User: The target is a peptidase from Bacteroidales.

Target sequence: MFVMAKYLWKVDVVKNAGQLVKGMTVEIIMENTSAKPQAKHIIEAIKNKYGVTVSSCHCTTSNFNFQKLS

Starting antibody Fv, heavy (HC) and light (LC) chains each numbered sequentially: VH: EVQLQQSGTVLARPGASVKMSCEASGYTFFNPRLHWVKQRPGQGLEWIGAINVIFGSPSYIQKFKGKAKLTAVTSTTSVYMELSSLTNEDSAVYYCTLDEGPNDDTYWGQGTLVTVSA VL: EIVLTQSPVTLSVTPGDSVSLSCRASRDVILLLHWFQQTSHESPRLLIKYAKIPVSGIPSRFSGSGSGTDFTLSINSVETEDFGMYFCQQELSTLYTFGGGTKLEIK

A model of the two together, with the target as the first chain:
């Protein structure tokens, strides 16, 4: 039996860049790591919630605010 | 301040369709995902679906697939919901809502009353 | 679909009483649970985000607790403006659902 550690993050888009729109917000679950979400996690979450595909070149740290909720 | 203005009361017959609108104003910083919520008289809230107001990408909960159709005019802040094949069960107040981005608040329209009667 | 079950359905209290409203999720939603208030004739408003984070401007008598499947909204010393409906809502998926609601009414 394995207990999966889950860390919940709120990621807000704070700058417009390509398909990123200031004001977008995603909630991302990071499993078995306390590391903050990376570009791939943000891209997937935005696609799932907003229906758009964003480029990794626009996913620089300065375009987001990260808040650990758990 | 964000304001959501919804279209007026609709009286419709069973089997008809209705299209209602939601217009947002006062934009400063927005989550561009606009939601629709149903509330039958004296009852709770049902989430219908949401649409990306900039890119027009809708999503629906299963119950409302085929019943509701969400569209947005990509050059404006107007969103529309069409309800088809109306029945008595569709008689309700319908709200549009927007989440506020960094401020963690929500904005709700005043509601559109739909009454379906023979 | 994630089902949220609220209890009690109706809660009758006198102003000044403290109360707890329950919301149970059909699966683990972590902290992705929000609380809304709807007083008469008005649109709902958000009270608590992510189970326990109060929205700015919400009176301090409101608080949220819980995680996973069991969540509680607490109102310390109910005031007359608090009577109305309370709903929980989940966002574990991008397809939201609401609980059935709890009516808080004057005894």
């Amino acid at each position: 039996m394995f207990v999966m550690a889950k860390y919940l993050w709120k990621v807000d888009v704070v700058k417009n860049a390509g398909q990123l729109v200031k004001g977008m917000t995603v909630e991302i679950i990071m499993e078995n790591t306390s590391a903050k979400p990376q570009a791939k996690h943000i891209i997937e979450a935005i696609k799932n919630k907003y229906g758009v595909t964003v480029s990794s070149c626009h996913c620089t740290t300065s375009n987001f605010n990260f808040q650990k909720l758990s | 301040e964000v304001q959501l203005q919804q279209s007026g009361t609709v009286l419709a017959r069973p089997g008809a369709s209705v299209k209602m609108s939601c217009e947002a104003s006062g934009y400063t910083f927005f989550n561009p995902r606009l939601h629709w919520v149903k509330q039958r008289p004296g009852q709770g809230l049902e989430w219908i679906g949401a649409i990306n107001v900039i890119f027009g990408s809708p999503s629906y909960i299963q119950k409302f697939k085929g019943k509701a159709k969400l569209t947005a005019v990509t050059s404006t802040t107007s969103v529309y919901m069409e309800l088809s094949s109306l029945t008595n069960e569709d008689s309700a107040v319908y709200y549009c809502t927007l989440d506020e981005g960094p401020n963690d608040d929500t904005y709700w329209g005043q509601g559109t009353l739909v009454t379906v009667s023979a | 679909e994630i089902v949220l079950t609220q209890s009690p359905v109706t809660l009758s209290v006198t102003p000044g009483d403290s109360v707890s409203l329950s919301c149970r999720a059909s699966r683990d939603v972590i902290l992705l649970l929000h609380w809304f208030q709807q007083t008469s004739h008005e649109s709902p408003r958000l009270l608590i985000k992510y189970a326990k984070i109060p929205v700015s401007g919400i009176p301090s008598r409101f608080s949220g607790s819980g995680s996973g499947t069991d969540f509680t909204l607490s109102i310390n010393s109910v005031e007359t403006e608090d009577f109305g409906m309370y709903f929980c809502q989940q966002e574990l998926s991008t397809l939201y659902t609401f609980g059935g609601g709890t009516k808080l009414e004057i005894k």

Reply: The structures and binding effects described here are computed, and none has been measured.

User: What does HC N31S/G101Y do in the first round?

Reply: HC Asn31 hydrogen-bonds to and packs against target Tyr50, while HC Gly101 grazes target Lys10, Gly23 and Thr25. The pair is predicted to boost binding and becomes the running best. HC Ser31 hydrogen-bonds to both Tyr50 and the Gly23 backbone, and HC Tyr101 lies against target Asp12, Lys22 and Gly23. The ring probably covers surface that glycine leaves bare, though either mutation could be responsible.

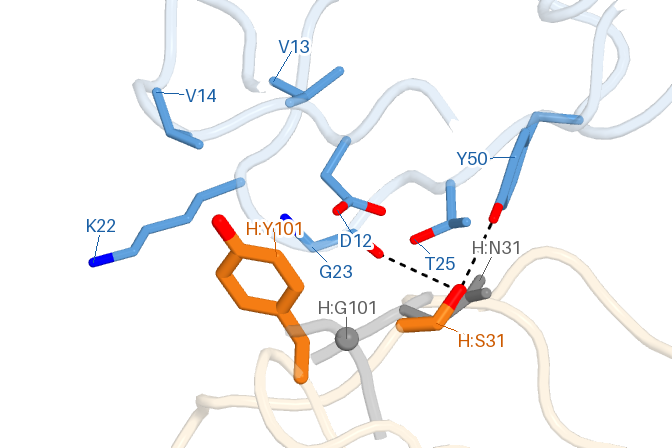
HC N31S/G101Y near target Asp12, Lys22, Gly23 and Tyr50, with old side chains gray, new ones orange and target residues blue. Here and below, any dashes link polar atoms that lie close in one sampled model; the description keeps to bonds found in a majority of the models.

User: What about HC P32D/R33V/I54L with LC E91S?

Reply: HC Pro32 rests on target Val21, Gly23, Met24 and Tyr50. HC Arg33 packs against target Lys49 and Tyr50 and hydrogen-bonds to the Lys49 backbone. HC Ile54 touches target Val21, and LC Glu91 sits near like-charged target Glu27. Predicted affinity falls sharply. HC Asp32 makes only glancing contact, HC Val33 keeps just Tyr50, and the other two disengage. Lost packing and hydrogen bonds probably outweigh any relief of repulsion.

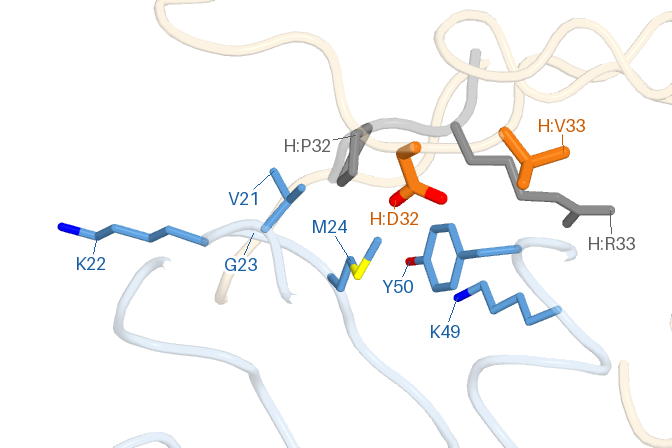
HC P32D/R33V near target Val21, Met24, Lys49 and Tyr50.

User: And HC P32D/N52A/Y101P with LC T94R?

Reply: Besides HC Pro32 and Tyr101, this replaces HC Asn52, which hydrogen-bonds to the target Tyr50 backbone, and LC Thr94, which touches target Lys49. The variant is predicted to bind far worse. HC Asp32 gains a salt bridge to Lys49, but HC Ser31, Arg33 and position 52 lose their hydrogen bonds, and HC Pro101 reaches only target Gly23 and Thr25. The new polar contacts apparently cannot compensate.

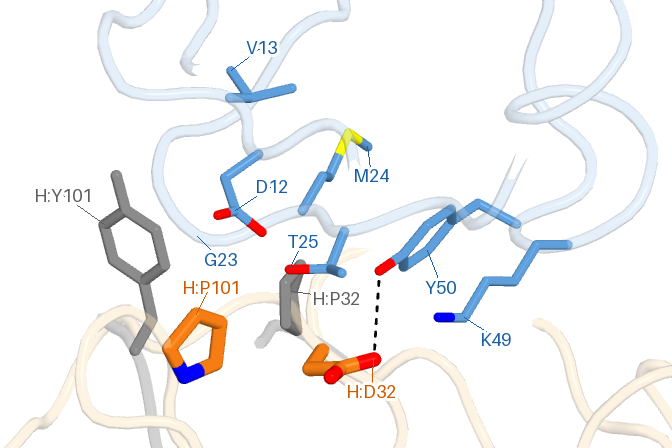
HC P32D/Y101P near target Asp12, Gly23, Thr25, Lys49 and Tyr50.

User: How does HC P32S/Y101N fare?

Reply: Both original rings pack around target Gly23. Replacing them is predicted to diminish binding greatly. HC Asn101 hydrogen-bonds to target Thr25, but HC Ser32 hardly engages, and three neighboring hydrogen bonds to target Lys49 and Tyr50 disappear. Small polar groups seem poor substitutes for this packing.

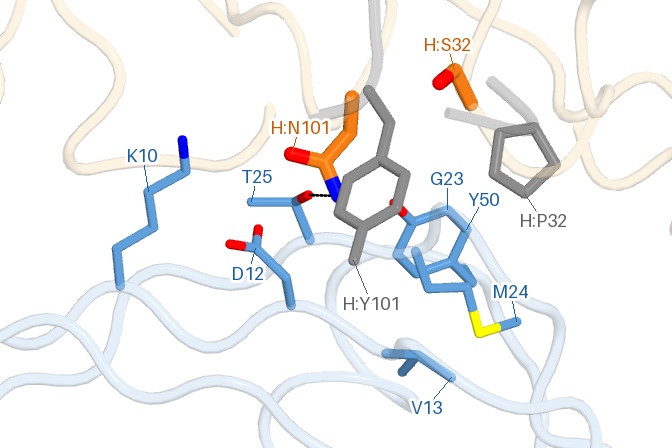
HC P32S/Y101N near target Asp12, Gly23, Thr25 and Tyr50.

User: What happens with HC F30V and LC I53L?

Reply: HC Phe30 brushes target Lys22 and Gly23, and LC Ile53 brushes target Leu69. Predicted affinity is essentially unchanged, so the running best stays. The replacements make the same faint contacts, suggesting both positions are peripheral.

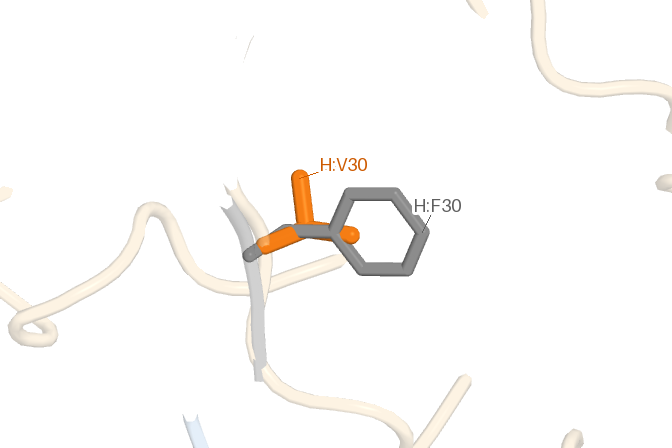
HC F30V, with no target residue close enough to draw.

User: And HC P32D with LC T94R alone?

Reply: HC Pro32 sits on the target's Met24 and Tyr50 patch, and LC Thr94 on target Lys49. Predicted affinity drops steeply. LC Arg94 hydrogen-bonds to the target Asn48 backbone, but HC Asp32 scarcely makes contact and HC Arg33 lets go of Lys49. A carboxylate probably suits this largely nonpolar patch poorly, though the arginine may share the blame.

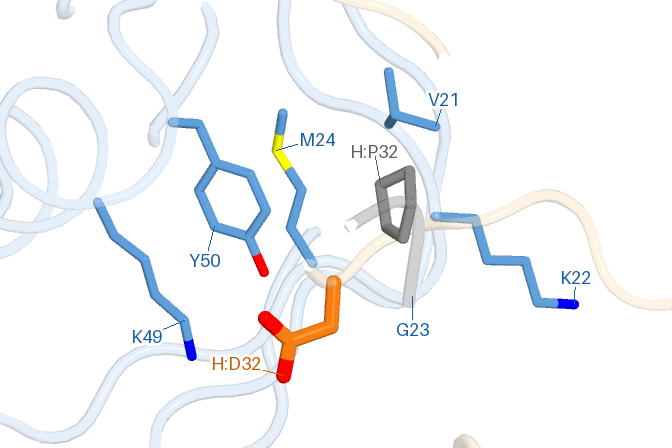
HC P32D near target Val21, Met24, Lys49 and Tyr50.

User: What of HC R33E with LC Y50K?

Reply: HC Arg33 holds target Lys49 and Tyr50. LC Tyr50 packs against target Lys10, Glu27 and Leu69 and hydrogen-bonds to Glu27. This pair is predicted to bind much worse, and no reliable binding arrangement emerges. There are no new contacts to interpret, but two well-connected side chains are gone.

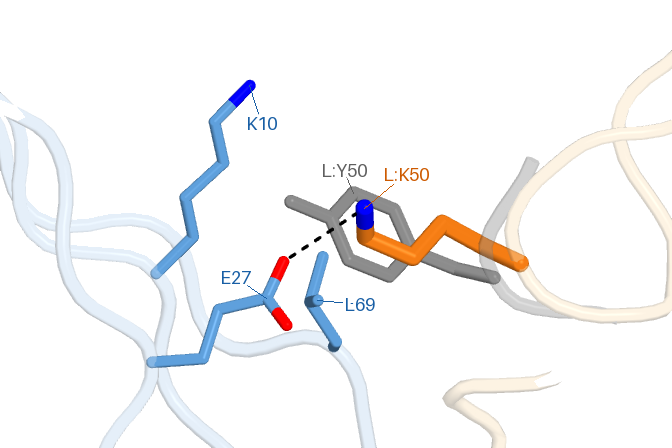
LC Y50K near target Lys10, Glu27 and Leu69.

User: What does LC I30V/P54R do?

Reply: LC Ile30 touches target Ile29, while LC Pro54 has no stable contact. Predicted affinity rises, making this the running best. LC Val30 still touches Ile29 and LC Arg54 stays off the target, so the contacts do not explain the gain.

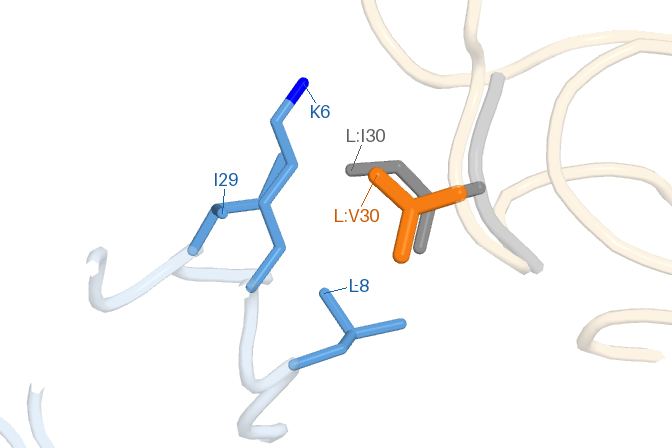
LC I30V near target Lys6, Leu8 and Ile29.

User: How about LC L31T/Y96P?

Reply: LC Leu31 lies against target Ser70, and LC Tyr96 skims target Lys49. The mutations are predicted to diminish binding severely. LC Thr31 hydrogen-bonds to the target Leu69 backbone, LC Pro96 loses contact, and HC Ser31 loses both hydrogen bonds. That distant effect suggests the whole interface shifts.

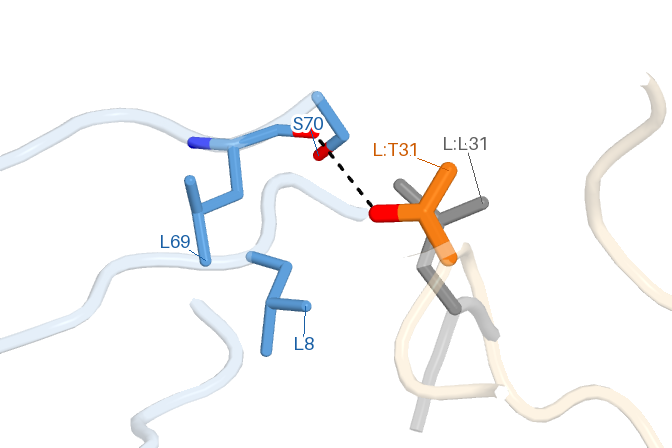
LC L31T near target Leu8, Leu69 and Ser70.

User: And HC S31T/I54V with LC L92N/T94S?

Reply: HC Ser31 bonds to target Gly23 and Tyr50, and HC Ile54 touches target Val21. LC Leu92 grazes target Ile29, and LC Thr94 meets target Lys49. The variant is predicted to bind worse. LC Ser94 keeps its contact, but HC Val54 and LC Asn92 lose theirs. HC Thr31 trades its hydrogen bonds for Val21 packing, and HC Pro32 loses its packing, perhaps displaced by the added methyl.

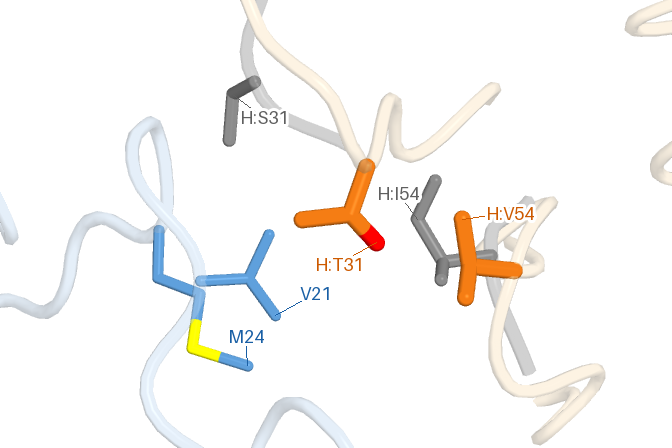
HC S31T/I54V near target Val21 and Met24, with the old binder overlaid on the new pose.

User: What about HC F30L/P32I/I54V with LC L31F?

Reply: HC Phe30 brushes target Gly23, HC Pro32 covers target Gly23, Met24 and Tyr50, HC Ile54 meets target Val21, and LC Leu31 meets target Ser70. Predicted affinity falls heavily, with no trustworthy placement on the target. Hydrophobicity alone may not replace proline's shape, but four mutations obscure the cause.

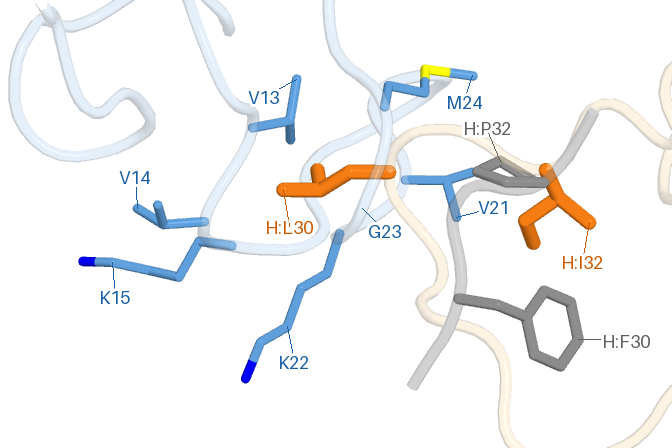
HC F30L/P32I overlaid on the earlier design's pose, near target Val21, Gly23 and Met24.

User: How does HC R33E/D104E do?

Reply: HC Arg33 grips target Lys49 and Tyr50, and HC Asp104 forms a salt bridge with target Lys10. The result is predicted to bind far worse. HC Glu33 only grazes Lys49, and HC Glu104 loses the bridge. Reach and geometry appear to matter more than simply placing acids near lysines.

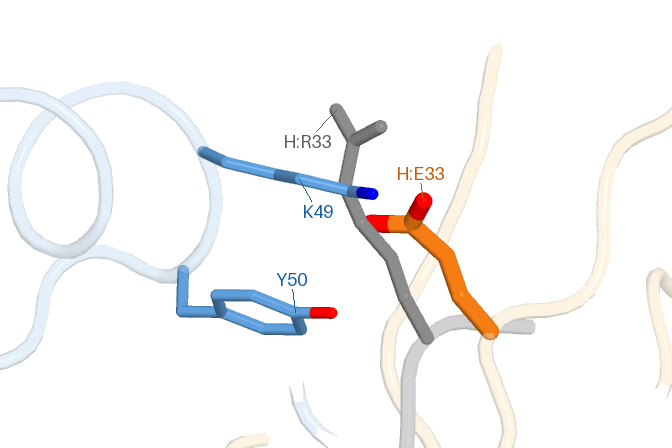
HC R33E near target Lys49 and Tyr50.

User: And HC P32N with LC E91T?

Reply: HC Pro32 packs on target Gly23, Met24 and Tyr50. LC Glu91, though near target Glu27, forms a salt bridge with target Lys49 in the running best. Predicted affinity falls. HC Asn32 makes little contact, LC Thr91 makes none, and HC Ser31 and Arg33 lose their hydrogen bonds to Tyr50 and Lys49. The proline may help position both neighbors.

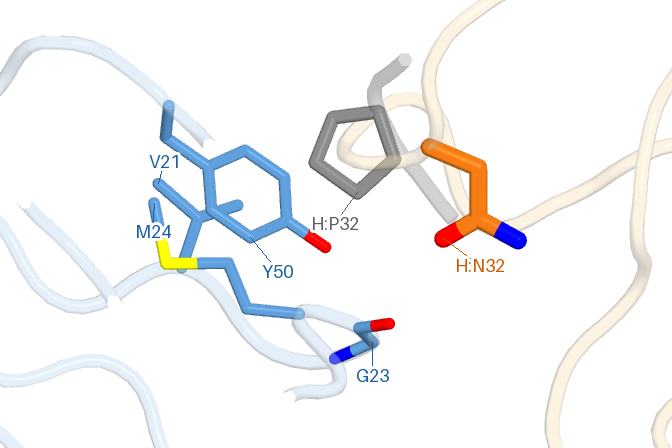
HC P32N near target Val21, Gly23, Met24 and Tyr50.

User: What comes of HC F29I/I54L/S57Y with LC V29L?

Reply: HC Phe29 skims target Lys22, HC Ile54 touches target Val21, and HC Ser57 grazes target Tyr50 and Gly51. LC Val29 has no stable contact. The set is predicted to boost binding and becomes the running best. HC Tyr57 packs against target Gly51 and Val52, HC Leu54 keeps Val21, and neither position 29 engages. HC Pro102 and Asp104 also gain contacts with target Lys10. The tyrosine's added surface is a plausible cause, though it is not isolated.

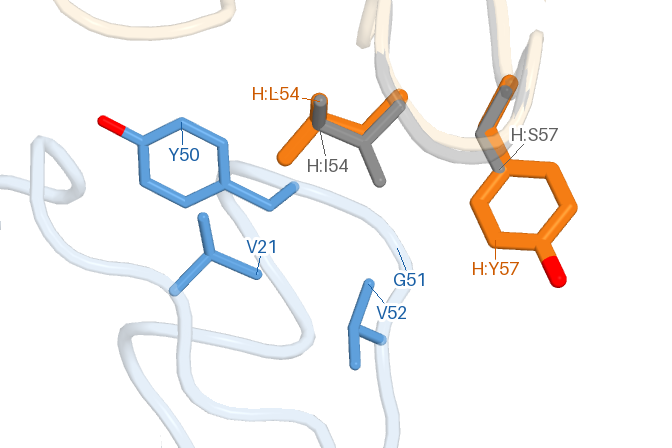
HC I54L/S57Y near target Val21, Tyr50, Gly51 and Val52.

User: And HC Y57G with LC L32F?

Reply: HC Tyr57 covers target Gly51 and Val52, while LC Leu32 nestles against target Leu8, Glu27 and Ile29. The pair is predicted to diminish binding greatly and yields no dependable complex. Glycine removes a packing ring and phenylalanine may crowd the target's strands, so either could be at fault.

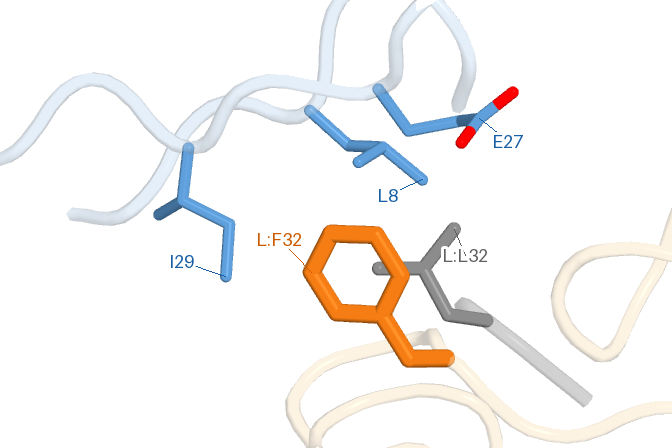
LC L32F near target Leu8, Glu27 and Ile29.

User: Which design is best overall?

Reply: The one carrying HC F29I/N31S/I54L/S57Y/G101Y and LC V29L/I30V/P54R. It is predicted to bind far better than the start, with a confidently modelled interface.

Final sequences: VH: EVQLQQSGTVLARPGASVKMSCEASGYTIFSPRLHWVKQRPGQGLEWIGAINVLFGYPSYIQKFKGKAKLTAVTSTTSVYMELSSLTNEDSAVYYCTLDEYPNDDTYWGQGTLVTVSA VL: EIVLTQSPVTLSVTPGDSVSLSCRASRDLVLLLHWFQQTSHESPRLLIKYAKIRVSGIPSRFSGSGSGTDFTLSINSVETEDFGMYFCQQELSTLYTFGGGTKLEIK

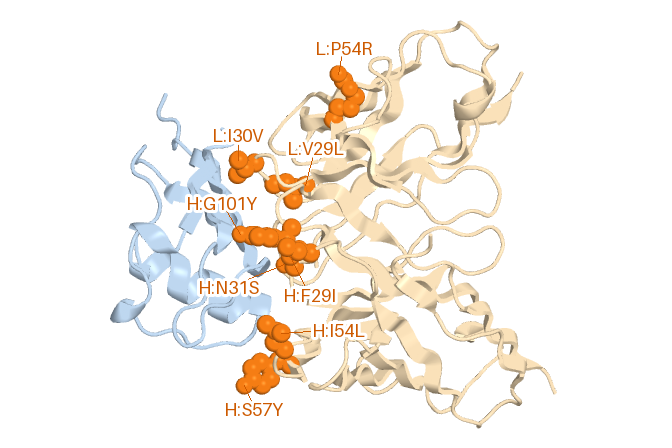
The final complex, with the target pale blue, the binder pale orange and mutated side chains as orange spheres.

User: What does this target want from a binder?

Reply: The predictions favor a close fit around target Gly23, Met24, Lys49 and Tyr50: a small hydrogen-bonding serine at HC 31, proline at HC 32, arginine at HC 33 and asparagine at HC 52. They favor tyrosines at HC 57 and 101 over the target's glycine-containing stretches, and leucine or isoleucine at HC 54 against target Val21. HC Asp104 pairs with target Lys10.

On the light chain, they favor keeping Tyr50 against target Glu27, and aliphatic side chains at 30 to 32 along target Leu8, Ile29 and Ser70.

They disfavor replacing HC Pro32 or Arg33, shrinking the contacting tyrosines, and trading established packing for a lone polar contact. Since mutations always came in groups, these preferences for individual positions remain inferences.